# Editing a minibinder against a bacterial nucleotidyltransferase domain protein

The target was a bacterial nucleotidyltransferase domain-containing protein, possibly just one domain of it. Its site was mostly helical, with hydrophobic and aromatic side chains set among charged ones.

Target sequence: MKTQALIKLCLNAFPELQAIYLFGSYDTENEWTNSDVDIALLLPYQLTNNLYLTKLHQQLEQLYQKPVDLINLRQVTTVFKKEIIMAERRVYCADQYKTDEFEMLTLSFYQKLNEERQEILQEFFLTKIAYE

The starting design was an 81-residue minibinder that met the site with two helices.

Starting sequence: SASLFAALGSLSAEFANAMREFRAVPRKPKSGGGSEAEREERREEFKEIRTRMKEIIREYIKIQPELEEFIEREAARRAPQ

This is the structural model for those sequences.
Amino acid sequence: MKTQALIKLCLNAFPELQAIYLFGSYDTENEWTNSDVDIALLLPYQLTNNLYLTKLHQQLEQLYQKPVDLINLRQVTTVFKKEIIMAERRVYCADQYKTDEFEMLTLSFYQKLNEERQEILQEFFLTKIAYE
Amino acid sequence: SASLFAALGSLSAEFANAMREFRAVPRKPKSGGGSEAEREERREEFKEIRTRMKEIIREYIKIQPELEEFIEREAARRAPQ
Repeated sequence: MKTQALIKLCLNAFPELQAIYLFGSYDTENEWTNSDVDIALLLPYQLTNNLYLTKLHQQLEQLYQKPVDLINLRQVTTVFKKEIIMAERRVYCADQYKTDEFEMLTLSFYQKLNEERQEILQEFFLTKIAYE
Repeated sequence: SASLFAALGSLSAEFANAMREFRAVPRKPKSGGGSEAEREERREEFKEIRTRMKEIIREYIKIQPELEEFIEREAARRAPQ
């Protein structure tokens, strides 16, 4: 019931909305009375402070009767994007191919960061072994 | 340990293979637009690749704390001067 209202409010505010993700503890076994509702929007652009975002935020807090944390997924770090994608709580998707492409590219960027770190660590251990 | 680095290498290779498969799937049919069955098959292929990538990332995440502990132990063992 609230999921459909969430989608409608978000699309009214941002007609170009690509996806909506839930994250954090809301609507999970870890939810408690004072849990925030954490919502990530996938938009095709970056947001600055604007009237539509402020209005949407107020409407969502009214809907859930809880504090709402509302973010644009394109404006957060690769690690945070990965966390939200890996929670597997995508509740709306306008175009499955484009959204799946975004997710797979994000996971690729995350894996590349980790591969670069692992290569540095391996070189460090090979150097220490040779020195000893 | 060598087994940790071998596991990381295997996961990286599996992920690279999944990315190659994703990039190889045609974004648009070569001609004729394709049937609904063909479009549904393409959507399922993307879903399967996405699922496999997520499984690989989950395994990578599980290994990271163990790798960090190994690195810290090896640094401490070899550093006392």

All structures here were modelled, and every effect on binding was predicted from those models rather than measured. A script chose the edits, and each step was compared with the parent, meaning the best design up to that point.

## Step 1: K54Y

K54Y, in the binder's second helix, gave a poorer predicted binder. The lysine had lain against target M86 and E88 and formed a salt bridge with target E103. The tyrosine variant could not be placed reliably, so its contacts were unknown. A rigid, bulky ring may have fitted badly where a flexible chain had been. The edit was dropped.

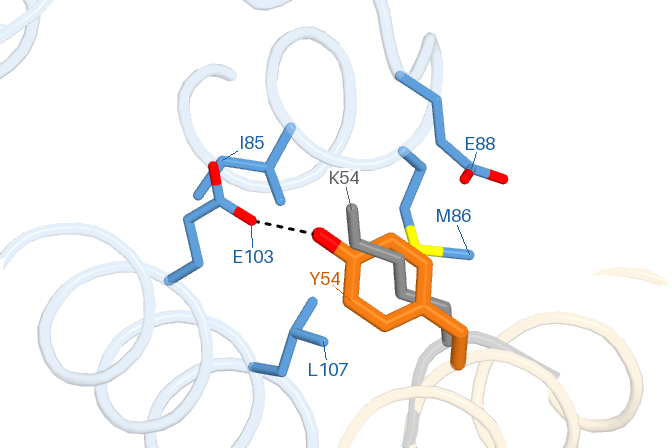
K54Y near target M86, E88 and E103, with the old side chain in gray, the new one in orange and target residues in blue. Dashes in these pictures mark polar contacts in a single prediction; some don't hold up in repeat predictions, and the text doesn't count them.

## Step 2: Q64E

With Q64E, predicted binding was about the same. This second-helix glutamine had hydrogen-bonded to target R117. Glutamate made that a salt bridge and added a hydrogen bond to target Y110, but binder S12 lost its hydrogen bond to target E115. The new charge pair brought no net benefit, and the parent stayed.

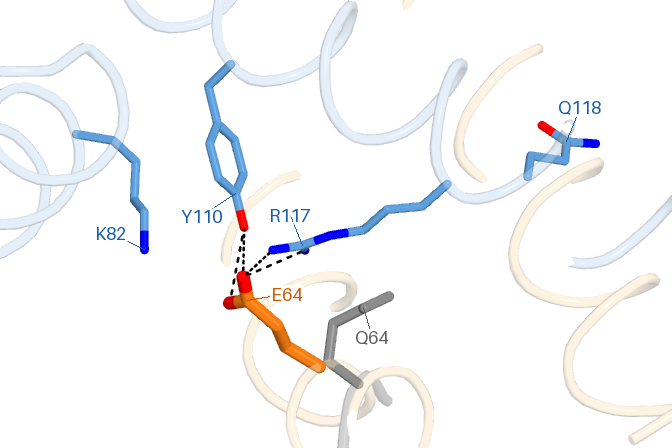
Q64E with target K82, Y110, R117 and Q118.

## Step 3: F46V

F46V produced neither a better nor a poorer predicted binder. Phenylalanine and valine both rested on target Y97 from the second helix, suggesting that a smaller hydrophobic group could serve in this parent. F46 was retained.

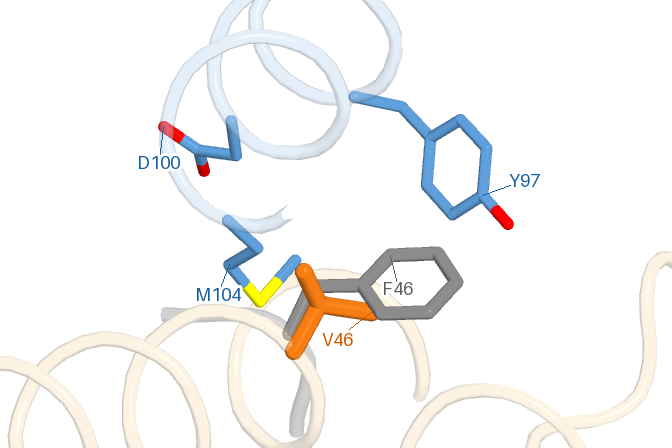
F46V beside target Y97, D100 and M104.

## Step 4: F22N

The first-helix edit F22N left the prediction essentially level. The ring had covered target E101 and M104, whereas asparagine touched only M104. Binder R27 also lost its salt bridge to target E101, while binder M53 gained contact with target L107, which perhaps compensated. The edit was not adopted.

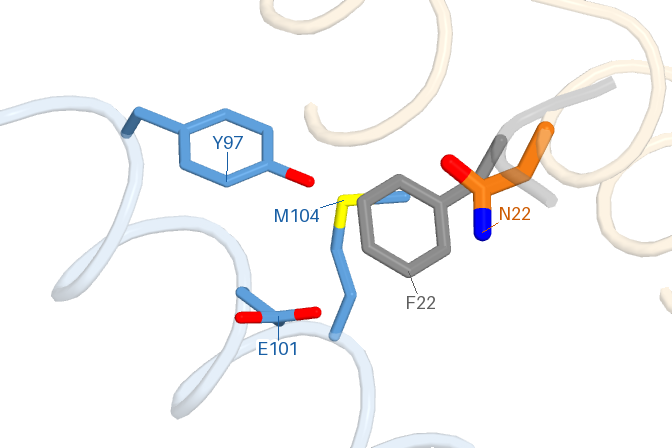
F22N with target Y97, E101 and M104.

## Step 5: F70W and E74Y

Together, F70W and E74Y gave a comparable predicted binder. Both original residues, late in the second helix, had leaned on target F125. Tryptophan kept that contact, and tyrosine spread across target F124, F125 and K128. The extra aromatic surface did not pay off as a pair, and neither edit was kept.

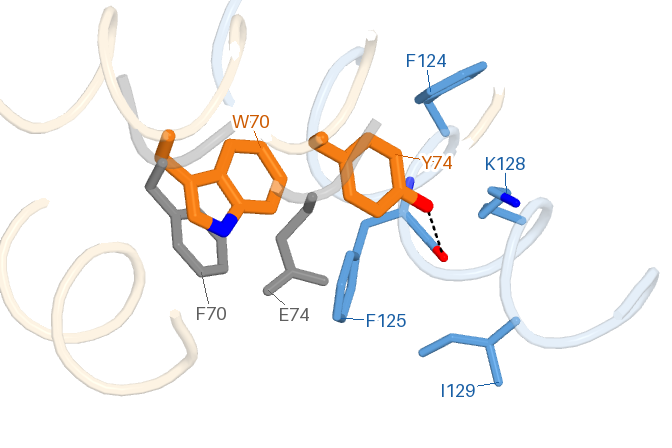
F70W and E74Y near target F124, F125, K128 and I129.

## Step 6: K54M

K54M made a far better predicted binder. Methionine gave up the lysine's salt bridge to target E103, kept the contacts with target M86 and E88, and reached target I85 and L107 as well. Nearby, binder R50 gained a salt bridge to target E88, and binder I61 settled against target Y110.

The likely explanation was that this spot was more hydrophobic than its glutamates suggested. Methionine is flexible like lysine but has no charge to bury, and it can bend into spaces that the tyrosine of step 1 probably could not. This variant became the parent.

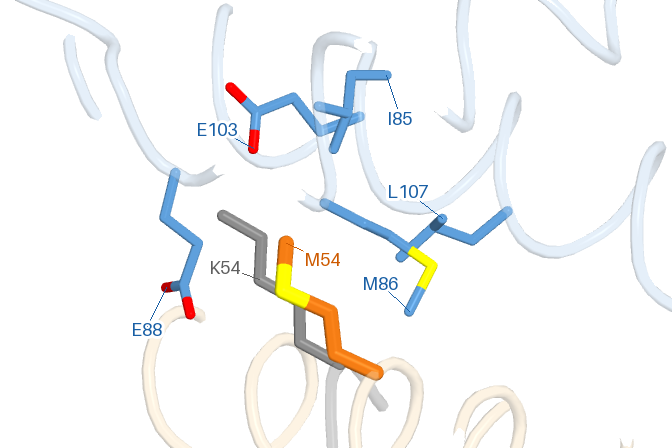
K54M among target I85, M86, E88, E103 and L107.

## Step 7: L67I

L67I yielded a much poorer predicted binder. The second-helix leucine had only grazed target L121, and isoleucine made no consistent target contact. Some contacts appeared elsewhere, but binder F5 came away from target L121 and F125. Isoleucine branches closer to the backbone and may have disturbed how the binder's helices sat together, though the local contacts alone did not explain so large a drop. Leucine stayed.

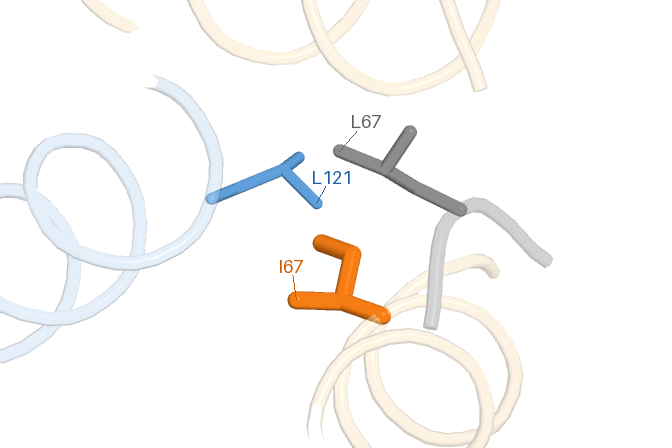
L67I next to target L121.

## Step 8: V25F

A better predicted binder came from V25F, in the first helix. Like the valine, the phenylalanine only brushed target Y97. The gains lay elsewhere: binder R43 now lay against target Y97 and made a backbone hydrogen bond with it, and binder F46 reached target E101. The larger side chain may have helped indirectly, by positioning its neighbours. V25F was carried forward.

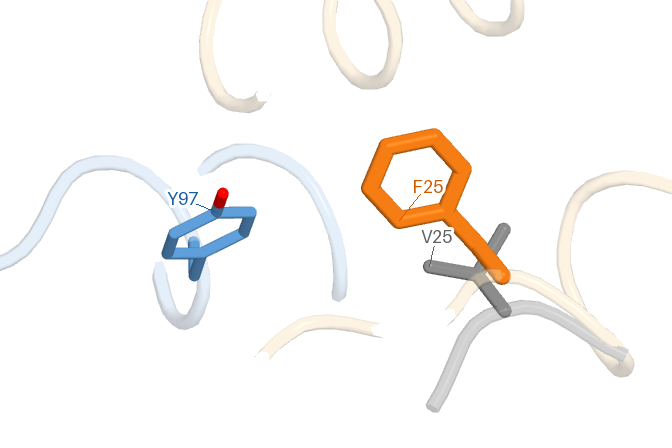
V25F beside target Y97.

## Step 9: P80G

P80G made no real difference to predicted binding. The position was in the binder's C-terminal loop, where neither proline nor glycine held on to the target. The parent was unchanged.

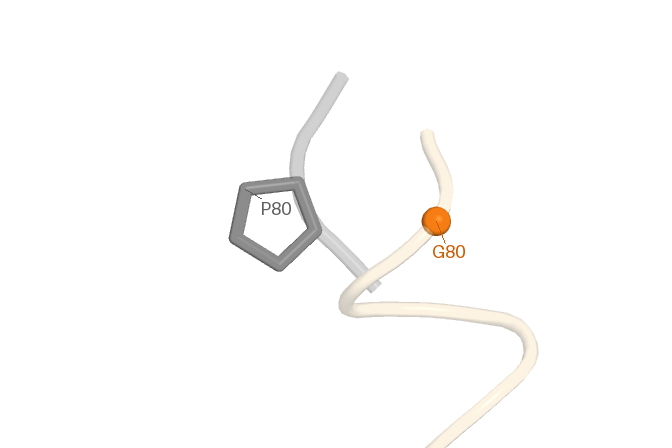
P80G, with the old binder overlaid on the new pose and no target residue near enough to draw.

## Step 10: P26S

The P26S variant was a far poorer predicted binder. Neither residue at this first-helix position had lasting contact with the target, yet binder R27 lost its salt bridge to target E101, R43 its backbone hydrogen bond to target Y97, and F15 its contact with target L107. Proline restricts the backbone, so it may have held this stretch in a useful shape. It was kept.

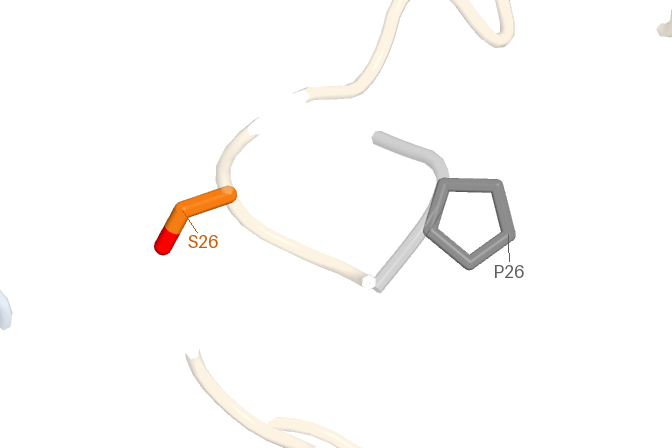
P26S, with the old binder superimposed on the new pose and no target residue within drawing range.

## Step 11: F46Y

F46Y resulted in a much poorer predicted binder. By now the phenylalanine was nestled against target Y97, D100, E101 and M104. Tyrosine hydrogen-bonded to target D100 and still touched Y97, but left E101 and M104, while binder R43 lost contacts with target Q96 and Y97.

Accommodating the hydroxyl may have pulled the ring out of its seat. Since valine had been tolerated in an earlier parent, nonpolar character seemed more important here than aromaticity. The edit was discarded.

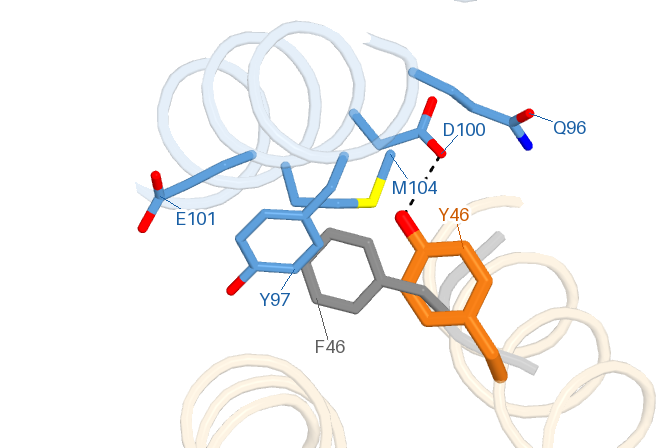
F46Y with target Q96, Y97, D100, E101 and M104.

## Step 12: S1M

After S1M, the design was an equivalent predicted binder. Neither serine nor methionine engaged the target from the binder's N-terminal loop, and the parent stood.

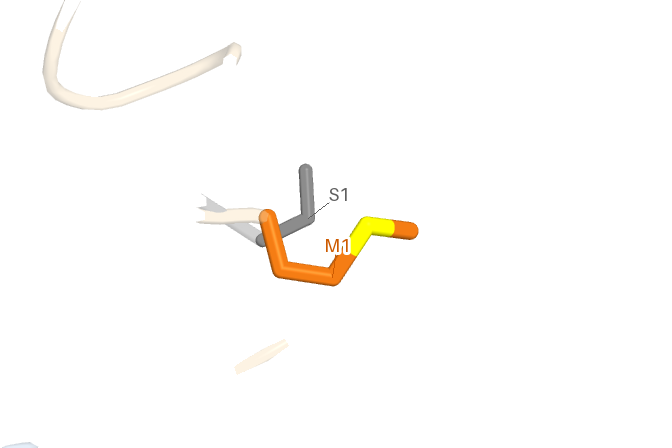
S1M, with no target residue close enough to show.

## Step 13: F46D and I71L

Combining F46D with I71L gave a far poorer predicted binder. In the parent, F46 had contacted target Y97, D100, E101 and M104, while I71, further along the second helix, had lain on target F124 and F125. No dependable pose emerged for the variant. An aspartate beside the target's acidic D100 and E101 was a plausible cause, but neither edit was tested alone, so the blame could not be assigned. Both were dropped.

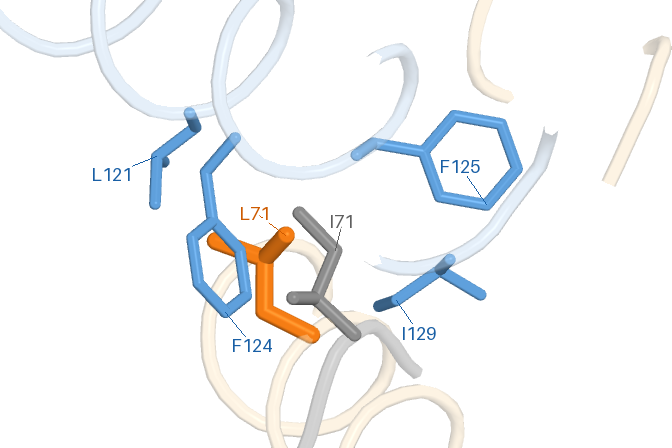
I71L near target L121, F124, F125 and I129, with the variant laid onto the earlier design's pose.

## Step 14: P29W and R50K

P29W with R50K produced a better predicted binder. The first-helix proline had made no stable target contact, whereas tryptophan lay against target Y97. In the second helix, lysine kept the arginine's salt bridges to target D100 and E103 and its contact with M104, but lost the bridge to target E88. It remained near the like-charged target R90.

Binder R27 and R43 also lost their polar links to target E101 and Y97. New aromatic packing may have outweighed those losses, or lysine may have fitted better; the step could not separate the two. Both edits entered the parent.

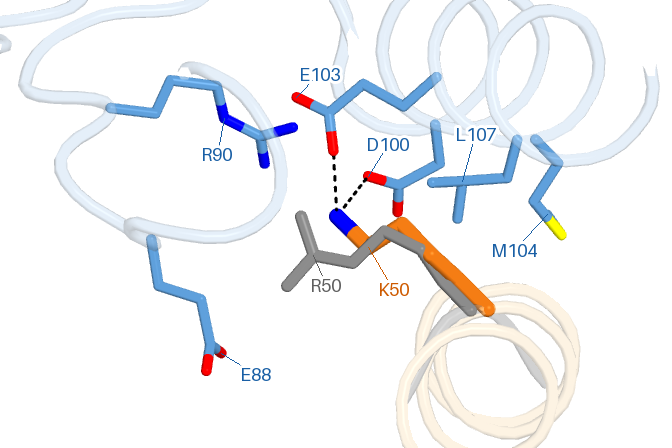
R50K among target E88, R90, D100, E103, M104 and L107.

## Step 15: E68Q

E68Q left predicted binding roughly where it was. The second-helix glutamate had formed a salt bridge with target R117 and touched target L121, and glutamine did neither. Binder Y60 and Q64 picked up contacts with target Q118, possibly offsetting the loss. E68 stayed, although its salt bridge appeared dispensable.

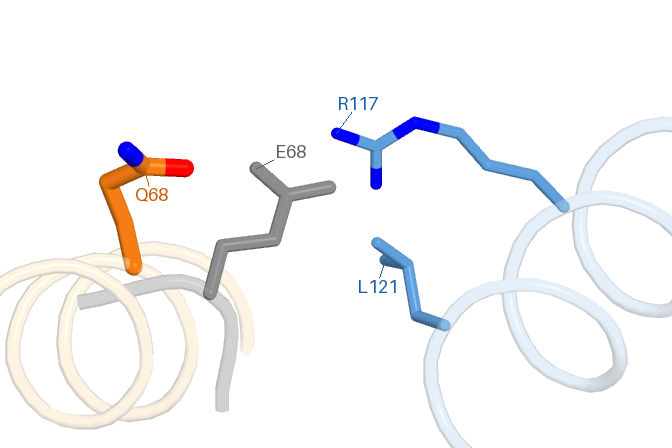
E68Q beside target R117 and L121.

## Step 16: K47R

K47R was no better or poorer a predicted binder than the parent. The second-helix lysine had just skimmed target Q96 and D100. Arginine hydrogen-bonded to target Q96, while binder K50 lost its packing against target D100. The edit was not taken up.

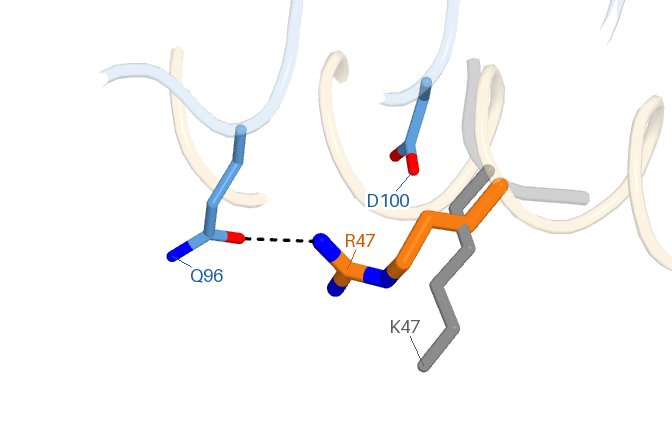
K47R with target Q96 and D100.

## The resulting design

The best design overall came from step 14 and carried V25F, P29W, R50K and K54M. It was a far better predicted binder than the start, with a confidently modelled interface.

Final sequence: SASLFAALGSLSAEFANAMREFRAFPRKWKSGGGSEAEREERREEFKEIKTRMMEIIREYIKIQPELEEFIEREAARRAPQ

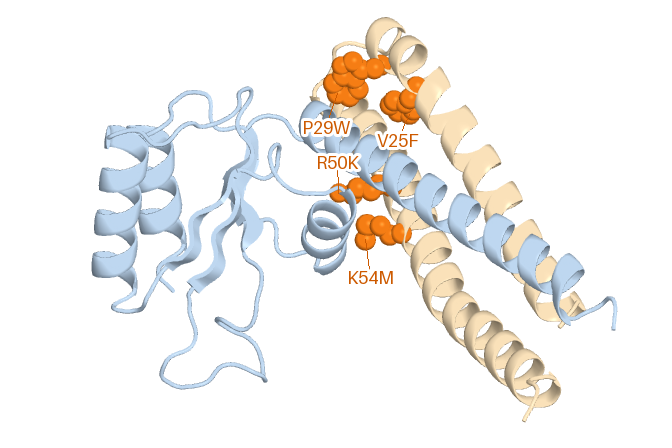
The whole final complex, with the target in pale blue, the binder in pale orange and side chains that differ from the start as orange spheres.

## What this target wants from a binder

The predictions favored hydrophobic packing along the site. The clearest case was binder position 54, where flexible, uncharged methionine suited the patch around target M86. Binder F22, F46, I49 and M53 covered target M104, and I57 met target M86, L107 and Y110. Around target Y97, the favored design added the rings of F25 and W29, though tryptophan was only tested alongside R50K. At the other end, binder F5, F70 and I71 gathered on target F125, where a pair of aromatic replacements at binder positions 70 and 74 added no benefit.

Complementary charges accompanied this packing: binder K50 paired with target D100 and E103, R58 with target E88, E68 with target R117, and R78 with target E132. Adding or removing a salt bridge to target R117, however, hardly moved the prediction.

The predictions argued against tyrosine at binder positions 54 and 46 and, less certainly, aspartate at 46. They also favored keeping binder P26 and L67, which made little or no target contact but may have supported the shape that presented the other side chains.